Mutating a nanobody against a Peptoniphilus HEAT repeat domain-containing protein

Target, possibly a single domain of the protein: MNVFKRKENREKSIYDEILDFEESGQKGSICLNSYFVEKSSDFSIDELKTALLDYYERENKAVEKFCNYFQYHRAEDIIRKFENYIFSMEVFNEQKLVGMSILLMRDTRSIEAMKFGIMLSEFYSLENVRAAIKIITDLGAYEEFTEISLKALKQVNFYPVLRDNIQRRGNEKVKEIVRNME

Starting nanobody, numbered sequentially along the chain: QVQLVESGGGSVQAGGSLRLSCAASGRTSDIIHTAWFRQAPGKERENVAVIHRIGVSKYYAESVKGRFTISRDNAKNTVYLQMNSLKPEDTAVYYCAATSSRRLTLTKVSDYDYWGQGTQVTVSS

Co-folded model of the target and the binder:
Amino acid sequence: MNVFKRKENREKSIYDEILDFEESGQKGSICLNSYFVEKSSDFSIDELKTALLDYYERENKAVEKFCNYFQYHRAEDIIRKFENYIFSMEVFNEQKLVGMSILLMRDTRSIEAMKFGIMLSEFYSLENVRAAIKIITDLGAYEEFTEISLKALKQVNFYPVLRDNIQRRGNEKVKEIVRNME
Amino acid sequence: QVQLVESGGGSVQAGGSLRLSCAASGRTSDIIHTAWFRQAPGKERENVAVIHRIGVSKYYAESVKGRFTISRDNAKNTVYLQMNSLKPEDTAVYYCAATSSRRLTLTKVSDYDYWGQGTQVTVSS
Repeated sequence: MNVFKRKENREKSIYDEILDFEESGQKGSICLNSYFVEKSSDFSIDELKTALLDYYERENKAVEKFCNYFQYHRAEDIIRKFENYIFSMEVFNEQKLVGMSILLMRDTRSIEAMKFGIMLSEFYSLENVRAAIKIITDLGAYEEFTEISLKALKQVNFYPVLRDNIQRRGNEKVKEIVRNME
Repeated sequence: QVQLVESGGGSVQAGGSLRLSCAASGRTSDIIHTAWFRQAPGKERENVAVIHRIGVSKYYAESVKGRFTISRDNAKNTVYLQMNSLKPEDTAVYYCAATSSRRLTLTKVSDYDYWGQGTQVTVSS
């Protein structure tokens, strides 16, 4: 799957909405709290494993499977189980993981899938993926993503520049998070 | 702060075995990967093996595959390098290194935040 080619007539993603809002010059911020997913008692990643393998095999609906999974799972609740899974695999394709990370952040309407996409950047050399750095930084200006974006960006040599960019663009809650993580 | 202390170095004849230990102390919960590096005289420091905190080895240098095994004792916060069938070219200072990075590929010196003092391994013919 070529992550740099986006299909025509696709549904507008949350990231697209953010970019349009910022381009418009409107004051304030987009309200993202309506996408809240309650904590689940089910921490199984079996469906997530299936979605990953489908993505690896270039199945058309892999991204949809990720989004369906994250309708009732929070990324923070399962990311360490996912880590154990991918580190237990004998062979894993880092470049496909980069692609999946970008697609989840850029092309979905699921906050939790987007968070998962940001967290996936911990597993590849983010410094070498300028597209991912841009998206993670853009998302970091929104309080739903600030903490996880800053954690991911710390591996980048230009982190202080990116942190300052996020702080300058963010609301007061974002600025508070940045200060607390300094 | 994480502190790493290597032990188990020494001299051995070719074909012999040694086991190096790397004991970690301090904020050891921050350690995600531990690695062994080595530096032979006149050469650059090279990655020998890497292990994830769950006990899965993630890398072996081609020159040591099948002879060296990296392992972890979770209870002791200690990582080992079992070195079998040693050759004179294995002679080097061996360094333990650790990082909080979760990346899949961690073979460079610059990938590691914490370093031990090194322990000498000498393999005589």

Every structure and binding outcome here is computed, not measured.

The first mutant carries I54N and L104I. The binder's I54, in CDR2, rests against target N84 and F87. Its L104, in CDR3, contacts target F87, F92 and F123 and shares a backbone hydrogen bond with F123. Predicted affinity decreases sharply, and no reliable complex emerges. Adding polarity at 54 and moving the branch point at 104 could each spoil the fit around F87.

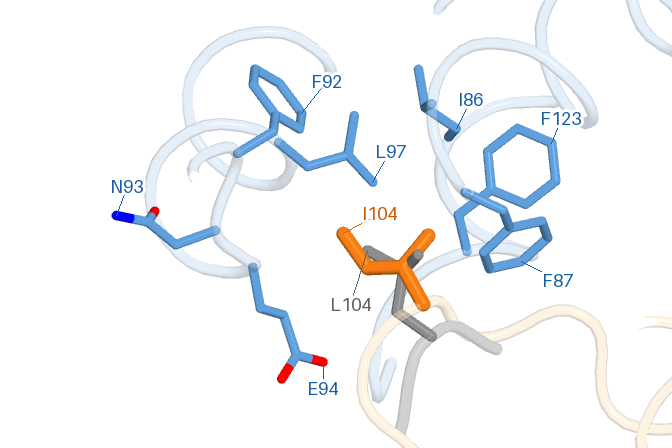
L104I near target F87, F92 and F123, with the old side chain gray, the new one orange and target residues blue. In every panel, a dashed line is a polar contact in that particular model; a bond that most other predictions lack is treated as absent in the text.

Returning to the start, the next mutant combines I32T and S57Y. Binder I32, in CDR1, only grazes target E83, and S57, in CDR2, has no consistent contact. Predicted affinity improves, making this the best design so far. T32 still grazes E83, while Y57 lies against target F87 and binder V56 now reaches target S88 and M89. Binder H52 loses its hydrogen bond to E83, and K58 stops packing against F87. The new aromatic contact may outweigh these losses, though T32 could also contribute.

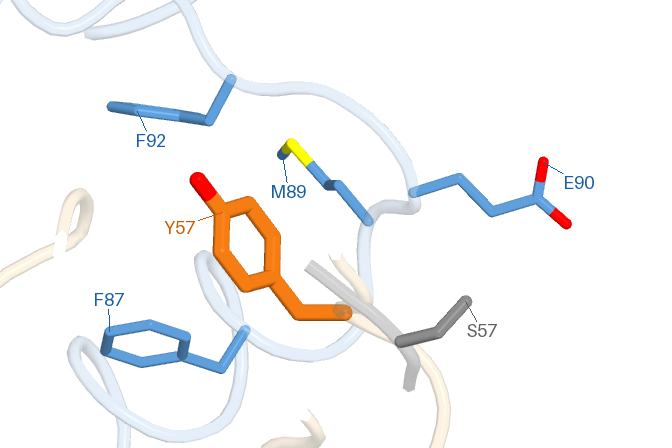
S57Y near target F87, M89, E90 and F92, with the old binder laid onto the new pose.

H33R and I54L are added to that design. Binder H33 touches target F87, and I54 touches N84 and F87. The pair seems to diminish affinity in the prediction. Both replacements keep the same partners, so the contacts do not explain the decline. A bulky charged group or a differently branched side chain may fit less well beside the phenyl ring.

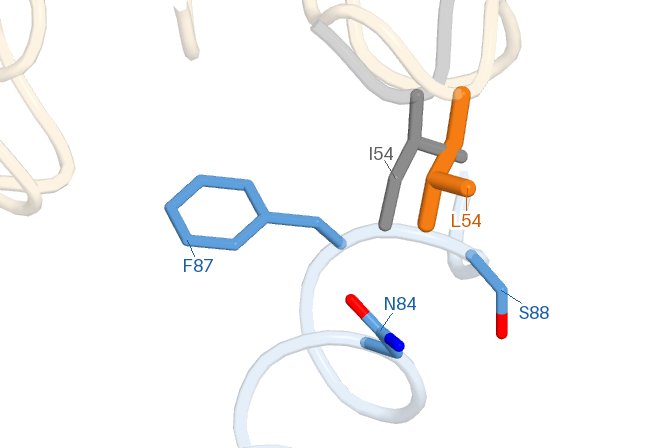
I54L beside target N84, F87 and S88.

V56I and R102N come next. Binder V56 lies along target S88, M89 and E90. R102, in CDR3, forms salt bridges with target E83 and E122, contacts F123 and sits near the like-charged K151. Modeling suggests that the binder loses much of its affinity, and its placement becomes uncertain. Short, neutral asparagine cannot make salt bridges, and isoleucine may also crowd the target loop.

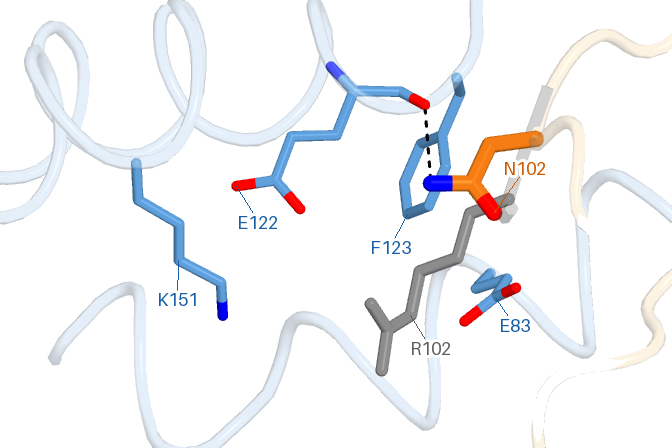
R102N with target E83, E122, F123 and K151.

Another mutant pairs R103K with T105S in CDR3. Binder R103 lies against target F123, Y124 and S125, and T105 hydrogen-bonds to target E94. The prediction is a probable impairment. K103 makes a backbone hydrogen bond to target E122 but loses the packing, and S105 has no lasting contact. Serine keeps the hydroxyl, so threonine's methyl may help aim it at E94.

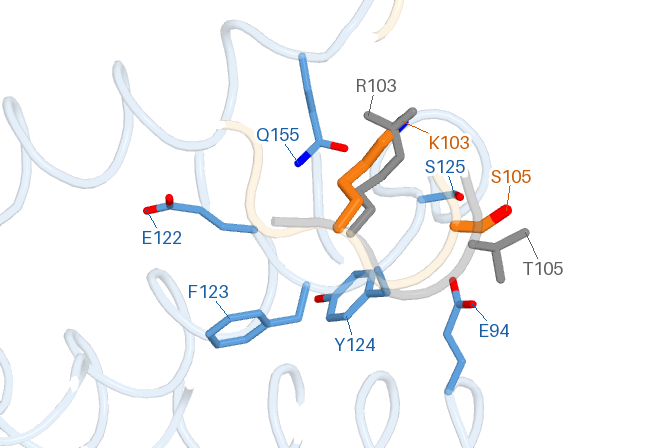
R103K and T105S near target E94, F123, Y124 and S125.

R53L and Y57I both alter CDR2. Binder R53 sits near the like-charged target R80, and Y57 rests on target F87. Predicted affinity decreases steeply, with no dependable pose. Any relief from charge repulsion may be outweighed by losing the aromatic ring, although leucine could itself be unfavorable.

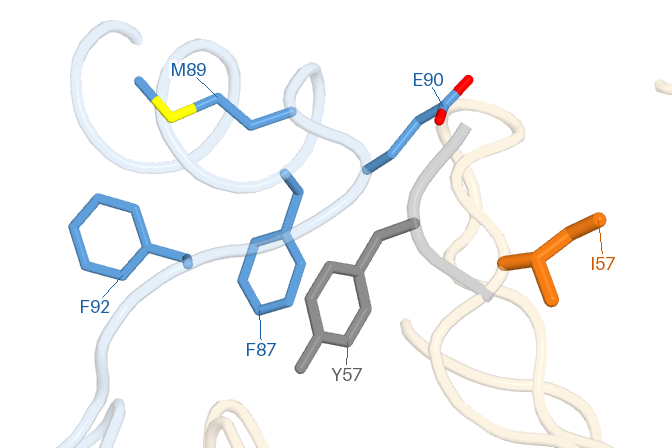
Y57I near target F87, M89, E90 and F92, with the mutant laid onto the earlier design's pose.

The next pair is H33S and S100T. Binder H33 contacts target F87, while S100, in CDR3, makes no regular contact. Predicted affinity improves, and both mutations join I32T and S57Y in the best design so far. Neither new residue consistently touches the target, and binder R102 no longer packs against target E83. The contacts offer no explanation, but a small residue at 33 might leave more room around F87.

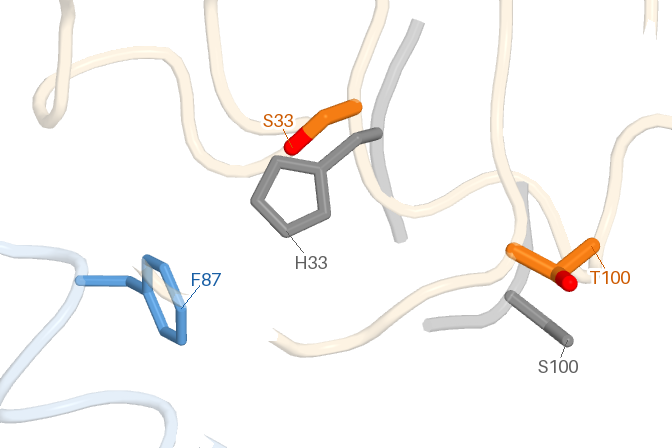
H33S and S100T with target F87.

R103K and T105S are tried again on this new background, where binder R103 contacts target F123 and Y124, and T105 bonds to E94. The modeled affinity seems to stay about intact, and the mutations are not kept. K103 now preserves the aromatic contacts and adds a salt bridge to target E127, while S105 only brushes E94 and S125. Gain and loss may cancel. Evidently the same pair can fare differently in different backgrounds.

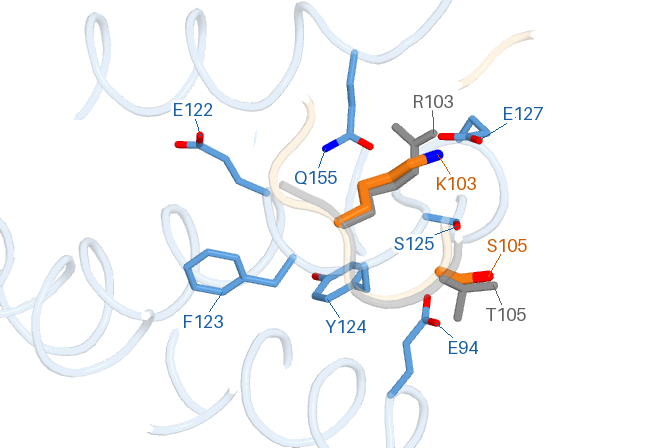
R103K and T105S near target E94, F123, Y124 and E127.

I54N is now paired with Y57R. Binder I54 contacts target N84 and F87, and Y57 both packs against F87 and shares a backbone hydrogen bond with it. Modeling suggests a large loss of affinity. N54 hydrogen-bonds to the F87 backbone, while R57 touches F87 and bonds to the backbone of target M89. Binder V56 loses target M89 and E90, and L104 loses E94. The new polar bonds appear to be poor compensation for close nonpolar packing.

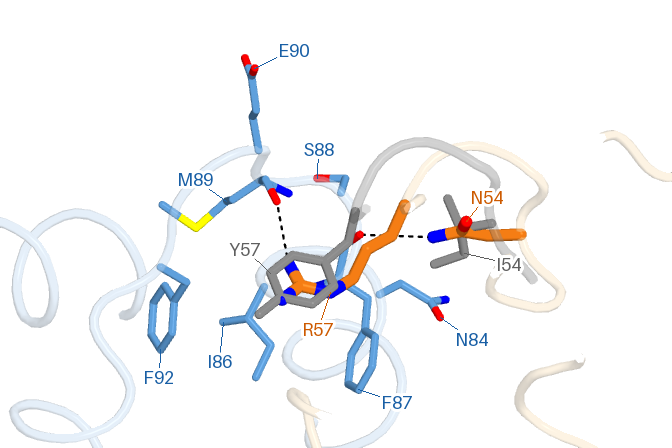
Y57R and I54N near target N84, F87, M89 and E90.

I54F and R103G replace the binder isoleucine against target N84 and F87 and the arginine against target F123 and Y124. The prediction is a probable severe impairment, without a credible bound arrangement. Phenylalanine may be too large for its space, while glycine removes the side chain altogether and may loosen CDR3.

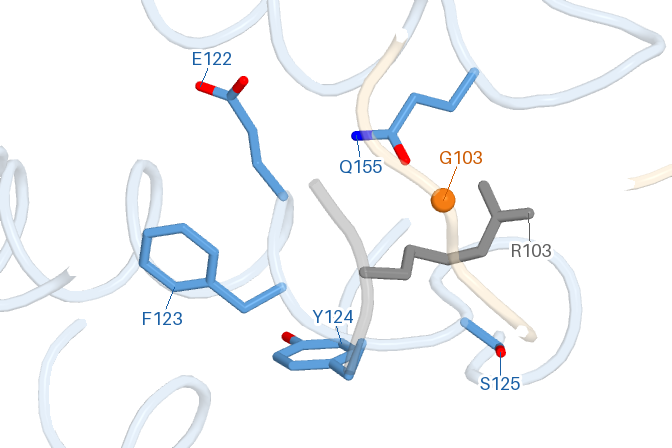
R103G near target F123 and Y124, with the mutant laid onto the earlier design's pose.

I54V and R103Q change the same binder residues, with their contacts to target N84 and F87 and to F123 and Y124. Predicted affinity decreases greatly. V54 keeps F87 but no longer reaches N84. Q103 keeps Y124 and hydrogen-bonds to target Q155, but loses F123. Both side chains are shorter, so reduced coverage is a plausible cause, as is the lost positive charge.

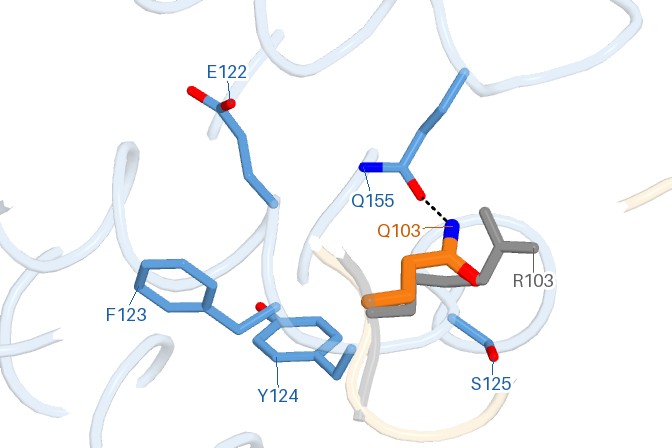
R103Q with target F123, Y124 and Q155.

The following mutant carries K58Y and R103A. Binder K58, in CDR2, has no persistent contact, while R103 lies on target F123 and Y124. Predicted affinity declines heavily, and the binder finds no convincing position. Alanine is probably too short to cover those rings, though the effect of Y58 cannot be separated out.

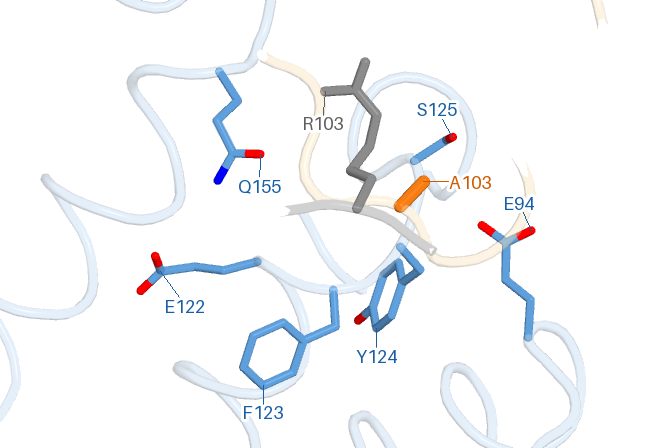
R103A near target F123, Y124 and S125.

R53K and R103K each exchange arginine for lysine. Binder R53 now has no stable contact, and R103 touches target F123 and Y124. The pair seems to enhance predicted affinity and is carried into the best design so far. K53 remains uninvolved and K103 keeps the same partners, leaving the gain unexplained by contacts. Lysine retains both the charge and a hydrocarbon stem that can lie against aromatic rings, which may be why it is tolerated at 103.

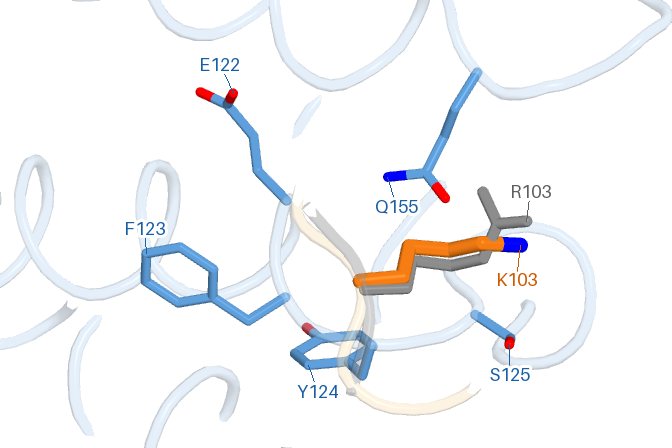
R103K beside target F123 and Y124.

H52A and K103N follow. Binder H52, in CDR2, rests against target F87, and K103 against F123 and Y124. Modeling suggests that the binder loses affinity substantially, with no trustworthy complex. Both mutations shorten side chains that cover target rings, so CDR2 and CDR3 may lose support together.

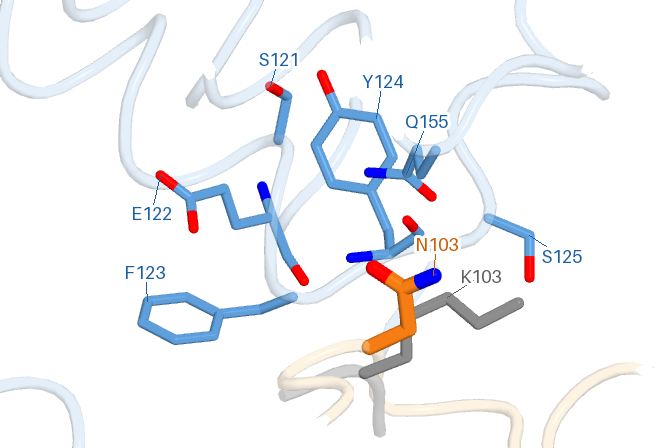
K103N near target F123 and Y124, with the mutant laid onto the earlier design's pose.

Y57S restores a starting residue and is paired with T105S. Binder Y57 contacts target F87, and T105 hydrogen-bonds to E94. The prediction is a probable major impairment. S57 makes no sustained contact, S105 scarcely reaches E94, and binder V56 comes away from target S88, M89 and E90. Binder K58 and K103 gain hydrogen bonds to the target backbone at F87 and E122, respectively, and L104 gains target I86. The pattern suggests that tyrosine helps hold V56 against the target loop.

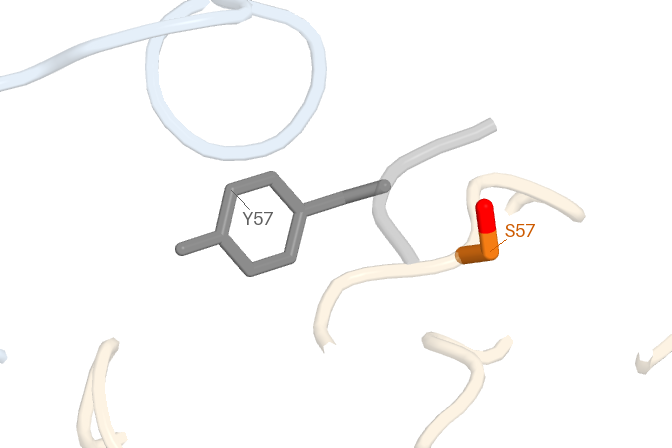
Y57S, with the old binder laid onto the new pose and no target residue close enough to be drawn.

R102Y and K103E alter adjacent CDR3 residues. Binder R102 forms salt bridges to target E83 and E122 and touches F123, while K103 covers F123 and Y124. Predicted affinity decreases drastically, and no well-defined pose remains. Removing both positive charges and adding a negative one probably clashes with this acidic part of the target.

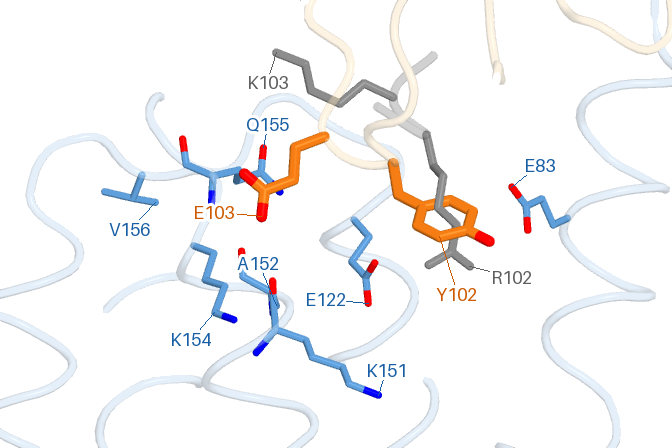
R102Y and K103E near target E83, E122 and K151, with the mutant laid onto the earlier design's pose.

V56Y and Y57V swap neighbors in CDR2. Binder V56 contacts target S88, M89 and E90, and Y57 contacts F87. Predicted affinity declines sharply, and the docking is unreliable. The loop's composition is unchanged, so placement appears to matter, with the compact residue along the target loop and the ring beside F87.

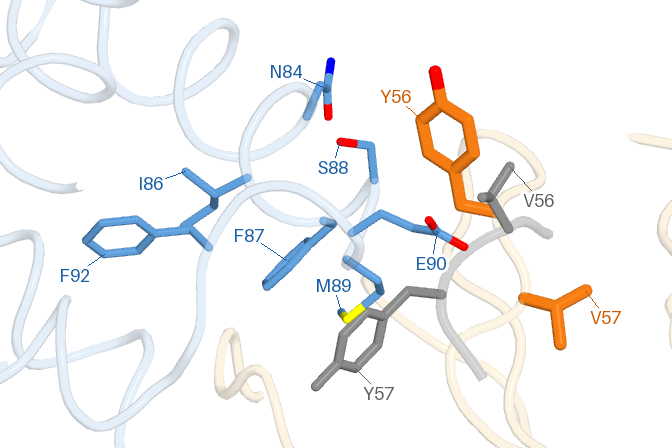
V56Y and Y57V near target F87, S88, M89 and E90.

V56L and K103S replace the binder valine along target S88, M89 and E90 and the lysine on target F123 and Y124. They seem to diminish modeled affinity greatly, leaving no secure pose. Leucine may crowd the loop, and serine lacks lysine's reach and charge. Either could be responsible.

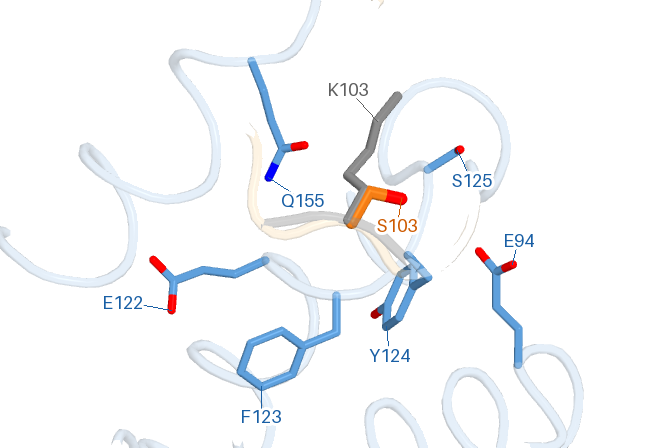
K103S near target F123, Y124 and S125.

The best design overall carries I32T, H33S, R53K, S57Y, S100T and R103K. It is predicted to bind far better than the start, with a confidently modeled interface.

Its sequence: QVQLVESGGGSVQAGGSLRLSCAASGRTSDITSTAWFRQAPGKERENVAVIHKIGVYKYYAESVKGRFTISRDNAKNTVYLQMNSLKPEDTAVYYCAATTSRKLTLTKVSDYDYWGQGTQVTVSS

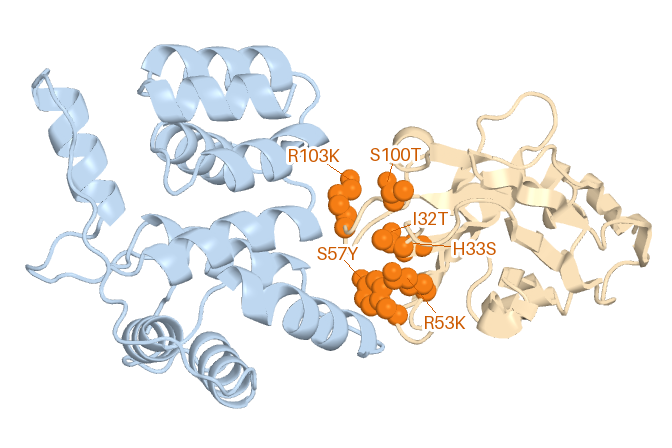
The whole final complex, with the target pale blue, the binder pale orange and side chains that differ from the start as orange spheres.

The predictions favor a binder that surrounds target F87 with rings and aliphatic side chains: H52, I54, Y57 and L104. Every mutant that replaced I54 or Y57 fared worse. A compact V56 suits the target stretch from S88 to E90, where larger residues always accompanied large predicted losses. In CDR3, the predictions favor R102 for its salt bridges to target E83 and E122, and a long, positive side chain at 103 over F123 and Y124. L104 also contacts target F92 and E94 and bonds to the F123 backbone, while T105 supplies a hydrogen bond to E94.

The changes to avoid, by these predictions, are losing the ring at 57, reshaping 54, enlarging 56 and removing the positive charge at 102 or 103. New hydrogen bonds did not rescue mutants that gave up packing. Because all mutations came in pairs, these single-position preferences remain inferences.